The starting design is a 73-residue helical minibinder that sits against a largely loop-built surface of a eukaryotic glutathione peroxidase.

Target sequence: MASQSKTSVHDYVVKDARGNDVNLSSYKGKVLLIVNVASQCGLTNSNYTELAEVYGKYKDQGLEILAFPCNQFGAQEPGTNEQILEFACTRFKAEYPIFDKVDVNGEKAAPLYKFLKSSKGGLLGDDIKWNFSKFLVDKEGNVADRYAPTTSPLSIEKDIKKLLEKN

Starting design: DDDDDDEAFLRRFGDILNPDERRMFRELRALMRRNLSPDEYAAYRRLLERYGQESDELFAELFFGMMNMVANQ

Predicted starting complex, target first:
């Protein structure tokens, strides 16, 4: 049974798109924007476009975007990891990590998402409500904020800058 | 006879909903009309309007949460 004493995003291991383990402790010192994504959603084009813009502005200042494909909302991410990466990388120039497809709700939800949800609940309960829900994580791995699907990446920019400027 | 209310709602979110999501919204409406009394349906509509007046984020959480419940049935 996995340890129940985890208090930071940095305590988790996730799978990259090829199935390799990635220890999130490698992101210590970075501000993280964690987003569940989908290729066939009405919010897809605007979110991927703005994620690329935000990433371009802040990656050299210590921002990282961690994208997790998820098929739980309307079955709008049915593709393989390779199809998902092709779509995001070639259409939207996604240069940030896109990980293995995960569940975010239910018994099989990824341990990272169980932690994120328990750390910051939504306005109407903890479960993720739709594609492109977002969590902002500070440099120490604490979950600082959570945003609804309709909150655009550019609208989060002020909160990102605030966390990047903290020592 | 509630088509005007639905069109105003779709107009508010129409630019961010793809055709499949618009279909899910209409299925949700049909499900609500079939399973709720007229008074309960009116209360549901009032709740949507109240949340929309309070914040776009709160409205989105309610709307997509309900869509997800329909999509998973």
């Amino acid at each position: 049974m996995a340890s129940q004493s985890k208090t930071s995003v940095h305590d988790y291991v996730v799978k990259d798109a090829r199935g390799n383990d990635v220890n999130l402790s490698s992101y210590k010192g970075k501000v993280l924007l964690i987003v569940n994504v989908a290729s066939q959603c009405g919010l897809t084009n605007s979110n991927y476009t703005e994620l690329a813009e935000v990433y371009g502005k802040y990656k050299d200042q210590g921002l990282e975007i961690l994208a997790f494909p998820c098929n739980q909302f309307g079955a709008q991410e049915p593709g393989t990891n390779e199809q998902i990466l092709e779509f995001a990388c070639t259409r939207f120039k996604a240069e940030y990590p896109i990980f293995d497809k995960v569940d975010v709700n239910g018994e099989k939800a990824a341990p990272l998402y169980k932690f994120l949800k328990s750390s910051k609940g939504g306005l109407l309960g903890d479960d993720i409500k739709w594609n492109f829900s977002k969590f902002l994580v500070d440099k120490e791995g604490n979950v600082a904020d959570r945003y609804a699907p309709t909150t655009s990446p550019l609208s989060i920019e002020k909160d990102i800058k605030k966390l990047l400027e903290k020592n | 006879d509630d088509d005007d209310d639905d069109e105003a709602f779709l107009r508010r979110f129409g630019d961010i909903l793809n055709p499949d999501e618009r279909r899910m919204f209409r299925e949700l409406r049909a499900l609500m009309r079939r399973n709720l009394s007229p008074d309960e349906y009116a209360a549901y509509r009032r709740l949507l309007e109240r949340y929309g007046q309070e914040s776009d984020e709160l409205f989105a959480e309610l709307f997509f949460g309900m869509m997800n419940m329909v999509a998973n049935q």

All structures and binding effects described here come from computation, and none is an experimental observation.

Helix 4 of the binder supplies much of the interface. Its F64 lies against target K129, W130, P149 and T150, while its M67 and N68 also meet target W130, and its L58, E61 and L62 cover the target's L123–L124 segment. Binder E61 also forms a salt bridge with target K129. Nearer the binder's N-terminus, I16 rests on target L43, and N18 and E21 hydrogen-bond to the target backbone at Q40 and G42, respectively. Each mutant is made from, and compared with, the working design, the best sequence up to that point.

The first mutant, E57D, shortens a helix 4 glutamate that lies against target A148 and hydrogen-bonds to target T151. The mutation is predicted to be tolerated, but it brings no gain and is not kept. The aspartate only grazes target L123, A148, T150 and T151, which suggests that the glutamate's firmer contacts contribute little.

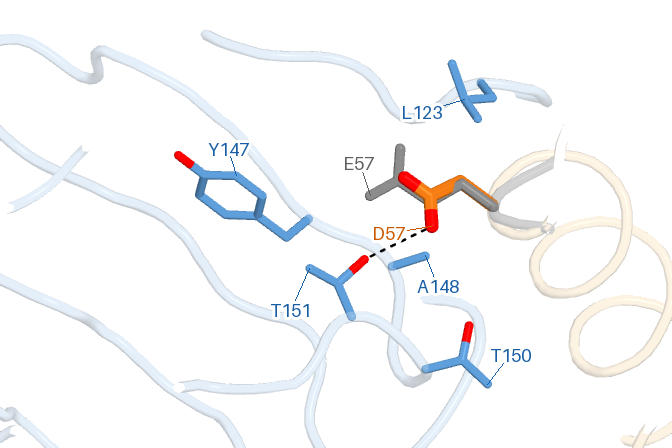
E57D with target L123, A148, T150 and T151; in the close-ups, the old side chain is gray, the new one orange and target residues blue. Here and below, any dashes link polar atoms that lie close in one sampled model; a bond that most other predictions lack is treated as absent in the text.

E57K reverses the charge of the same glutamate beside target A148 and T151. Predicted affinity decreases, and the glutamate stays. The lysine cannot be placed reliably, so contacts do not explain the loss. One possibility is that a positive charge is unwelcome on a surface that includes target K129 and R146.

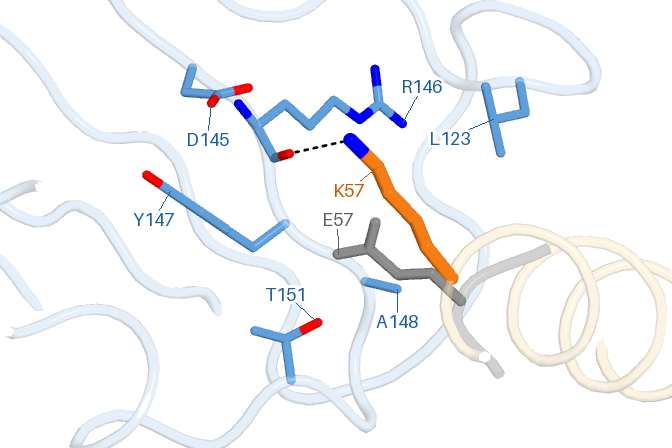
E57K with target L123, D145, R146, A148 and T151.

In helix 1, I16V trims a carbon from the isoleucine that rests on target L43. The modelled interaction is about as strong as before, and the working design is unchanged. The valine's position is uncertain, leaving open whether it preserves the hydrophobic contact.

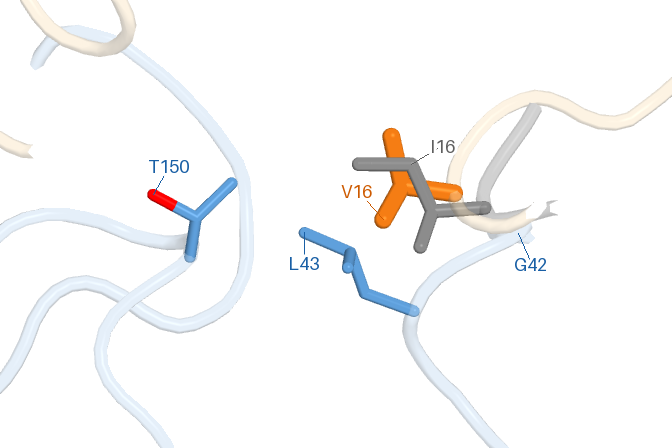
I16V with target G42, L43 and T150.

D39E lengthens a helix 3 aspartate that has no persistent contact with the target. By the score the mutant is level with the working design, and it is not adopted. The glutamate likewise stays clear of the target, as might be expected of a conservative change outside the interface. Elsewhere, binder E57 comes to rest against target L123 without evident benefit.

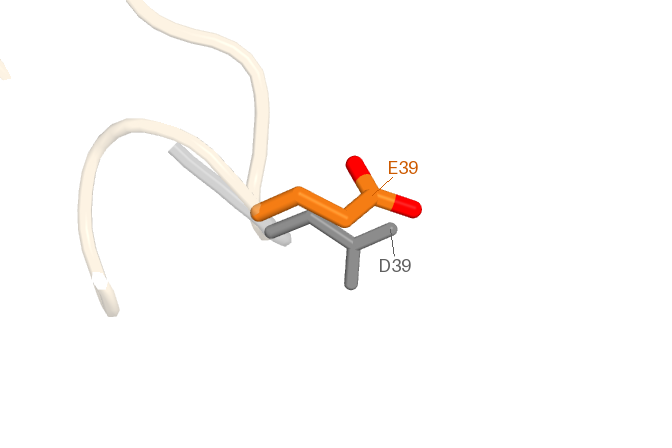
D39E, with no target residue near enough to draw.

E57S puts a small, neutral serine in place of the glutamate that meets target A148 and T151. Predicted affinity hardly moves, and E57 is retained. The serine makes only glancing contact with target L123, A148 and T151, so neither length nor negative charge appears necessary here.

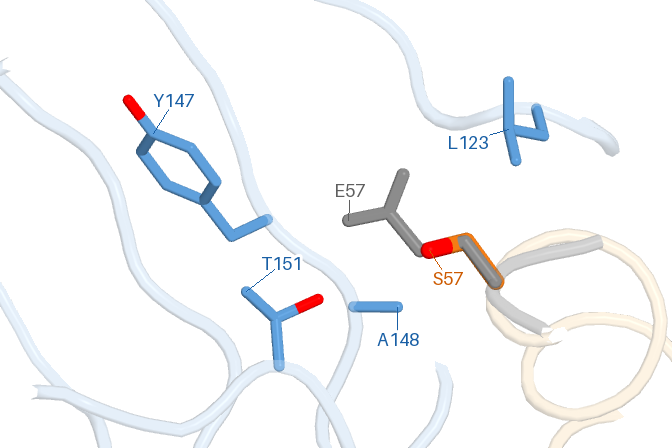
E57S with target L123, Y147, A148 and T151.

In helix 2, D20Q exchanges an aspartate that has no stable target partner for a longer, neutral amide. The mutant outperforms the starting sequence in silico and becomes the working design. The glutamine hydrogen-bonds to target Q76 and to the backbone of target G74. Its extra methylene probably brings this loop within reach, and its amide can both donate and accept hydrogen bonds.

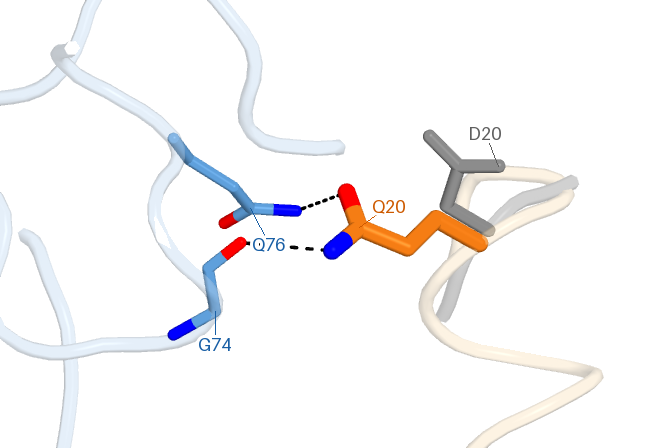
D20Q with target G74 and Q76.

Y51L replaces a helix 3 tyrosine, which makes no lasting contact with the target, with leucine. The modelled interaction gets stronger, and the mutation is carried forward alongside D20Q. The leucine does not engage the target either, and binder E61 loses its hydrogen bond to the backbone of target L123. The contacts therefore do not explain the gain, which may arise from how the binder's own helices fit together.

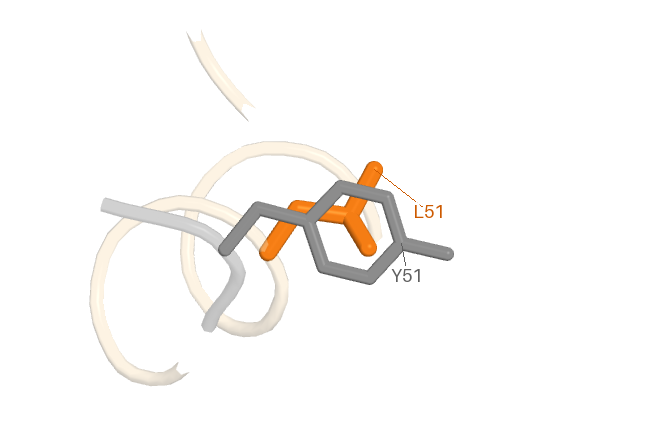
Y51L, with no target residue close enough to appear.

Q20N keeps the amide but shortens the side chain that hydrogen-bonds to target G74 and Q76. This mutant is inferior by the score, so the glutamine remains. The asparagine holds no steady contact, and binder M24 loses a contact it has with target W130 in the working design. A neutral amide alone seems insufficient without the length to reach the loop.

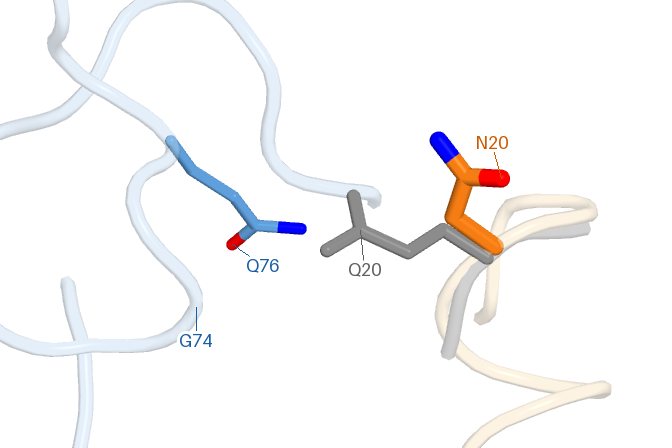
Q20N with target G74 and Q76.

E57D is now made in the D20Q/Y51L background, where the glutamate still touches target A148 and bonds to target T151. It is predicted to be neutral and is not retained. This time the aspartate reproduces both contacts, while binder F64 parts from target K129. The similar outcomes with firm and with marginal contacts at position 57 support a minor role for them.

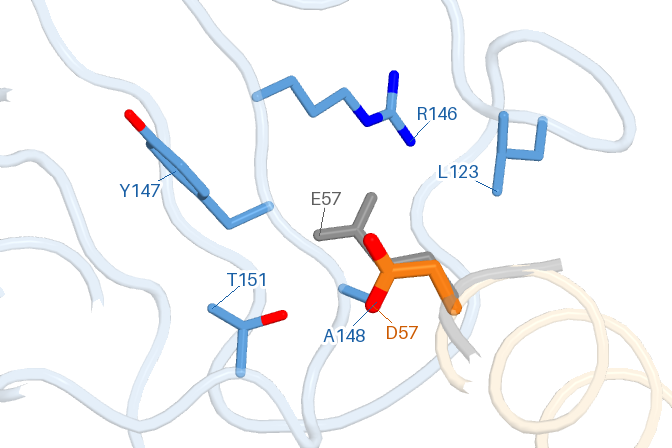
E57D with target L123, R146, Y147, A148 and T151.

I16M substitutes a flexible, unbranched methionine for the isoleucine against target L43. The two designs perform alike in silico, and the isoleucine stays. The methionine maintains the contact with target L43 and extends to target T150. The position appears to accept hydrophobic side chains of several shapes without rewarding the added reach.

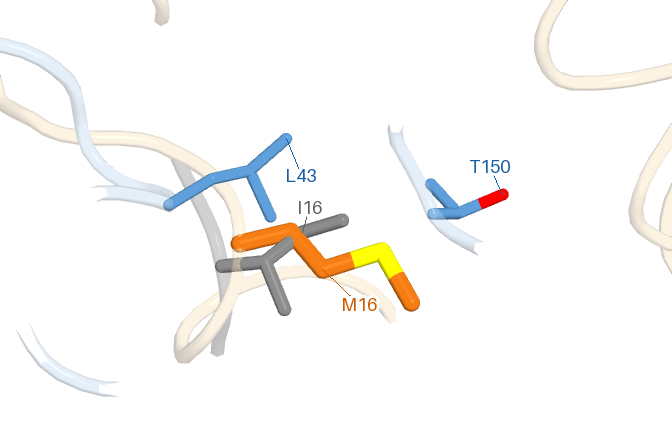
I16M with target L43 and T150.

F64E introduces a carboxylate in place of the helix 4 phenylalanine, which in the working design lies against target K129, W130 and T150. Predicted affinity decreases sharply, and the mutant is discarded. No reliable placement emerges for the glutamate. A likely cost is the loss of nonpolar packing against the target tryptophan, perhaps compounded by partial burial of a charge.

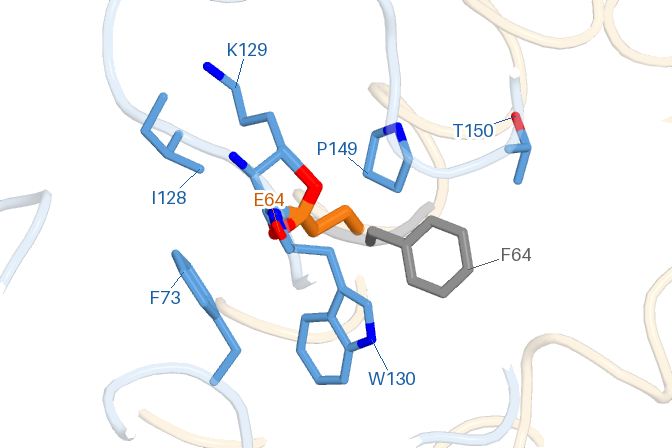
F64E with target F73, K129, W130, P149 and T150.

F64I replaces the same ring, set against target K129, W130 and T150, with a branched aliphatic side chain. It is predicted to be severely damaging, and the phenylalanine is kept. The isoleucine's position is also unresolved, but hydrophobicity alone seems not to suffice. Both substitutions remove a broad, flat ring, which may be what this surface requires.

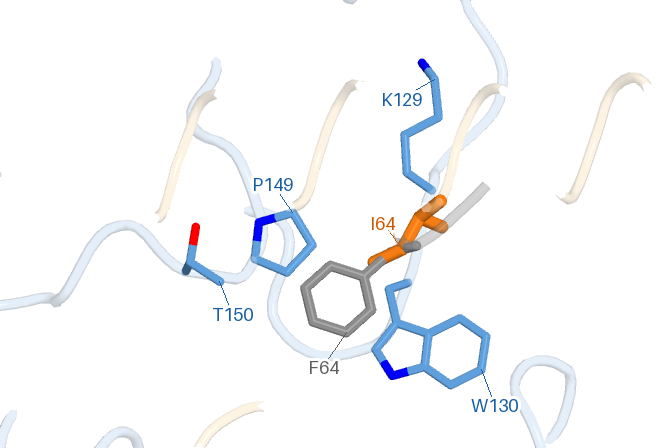
F64I with target K129, W130, P149 and T150.

G65A adds a methyl group to the neighbouring helix 4 glycine, which just brushes target K129. The modelled interaction is essentially unchanged, and the mutation is not carried forward. The alanine does settle against target K129, but neither this contact nor alanine's greater helix propensity yields a discernible advantage.

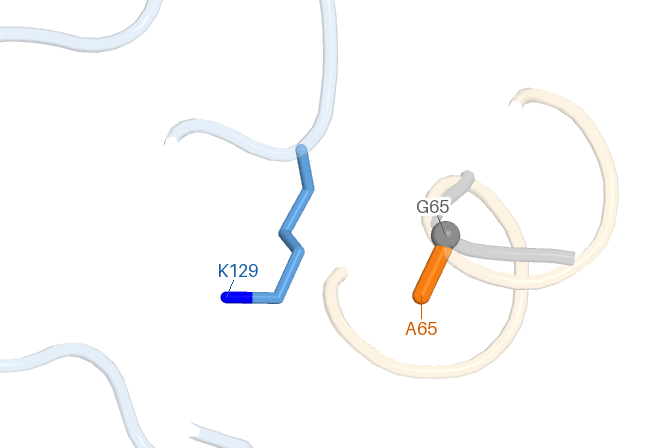
G65A with target K129.

Also in helix 4, F63M converts a phenylalanine with no sustained target contact to methionine. Predicted affinity increases greatly, and the working design becomes D20Q/Y51L/F63M. The methionine itself stays out of steady contact, but the interface shifts elsewhere. Binder Q20 gains packing against target Q76, binder M24 against target G74, and binder E61 against target P149. Meanwhile, binder E61 gives up its contact with target L124 and its salt bridge to target K129, and binder F64 also loses contact with that lysine. The effect is presumably indirect, with a more pliable side chain letting the helices seat differently, although no single contact can be credited.

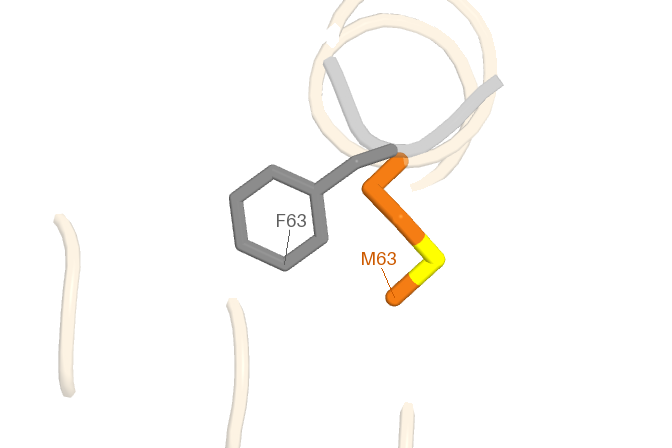
F63M, with no target residue within drawing range.

N72Q lengthens an asparagine near the binder's C-terminus that lightly touches the target's Q72. The mutant is equivalent by the score and is set aside. The glutamine makes the same faint contact, and binder Q20 ceases to pack against target Q76. This end of the helix is probably too peripheral for the added length to matter.

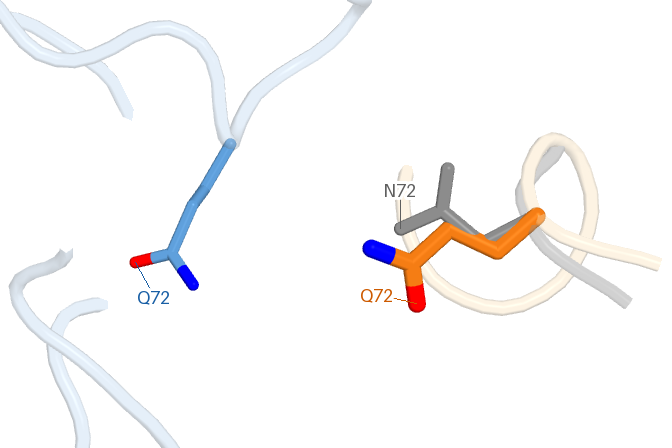
Binder mutation N72Q with the target's Q72.

Q20D restores the original aspartate in place of the glutamine, which bonds to the backbone of target G74 and both bonds to and lies against target Q76. The reversion underperforms in silico, and Q20 is kept. The aspartate finds no stable partner, binder F13 loses contact with target T150, and binder M24 with target W130, although binder E21 gains packing against target Q76. Like asparagine, aspartate appears too short for the site.

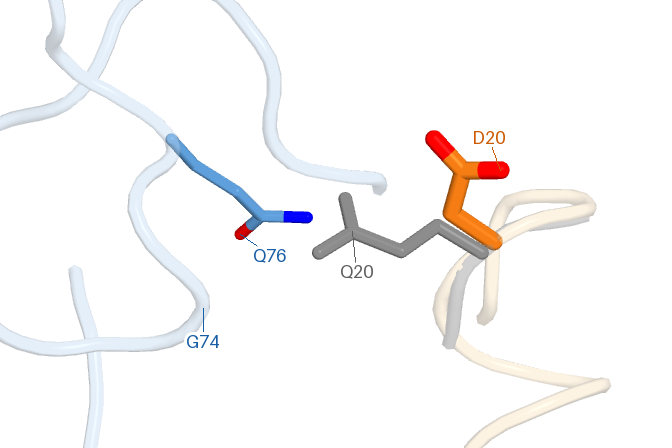
Q20D with target G74 and Q76.

The best design overall is D20Q/Y51L/F63M, which is far superior to the starting design by the score and has a confidently predicted interface.

Final design: DDDDDDEAFLRRFGDILNPQERRMFRELRALMRRNLSPDEYAAYRRLLERLGQESDELFAELMFGMMNMVANQ

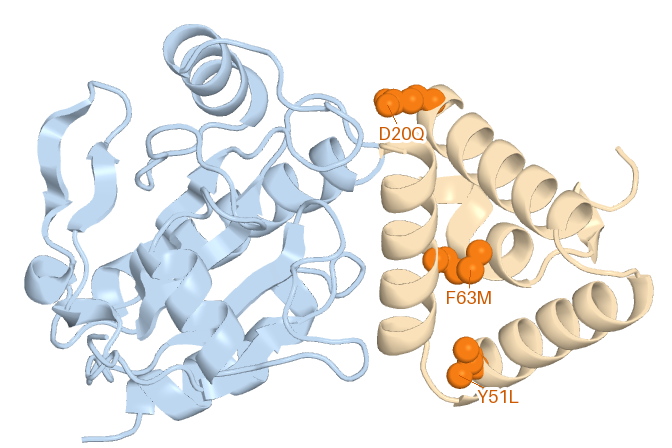
The final complex, with the target pale blue, the binder pale orange and the side chains introduced by D20Q/Y51L/F63M as orange spheres.

Against this target, the predictions favor a binder that combines aromatic packing on target W130 with hydrogen bonds to the surrounding loops. Binder position 64 calls for phenylalanine among the residues tried, and position 20 for glutamine, which reaches target G74 and Q76. In the final model, binder N18, E21 and N68 add hydrogen bonds to the target backbone, binder M24 and N68 flank target W130, and binder L58 and L62 cover the target's L123–L124 patch, although none of these positions is tested by mutation. Away from direct contact, leucine at binder position 51 and especially methionine at 63 are favored over the original aromatic residues.

The predictions leave latitude at binder position 16, which takes isoleucine, valine or methionine, and at 57, which takes glutamate, aspartate or serine, while the small changes at 39, 65 and 72 make little difference. They disfavor lysine at 57, the shorter asparagine or aspartate at 20 and, most strongly, replacement of the ring at 64 by glutamate or isoleucine.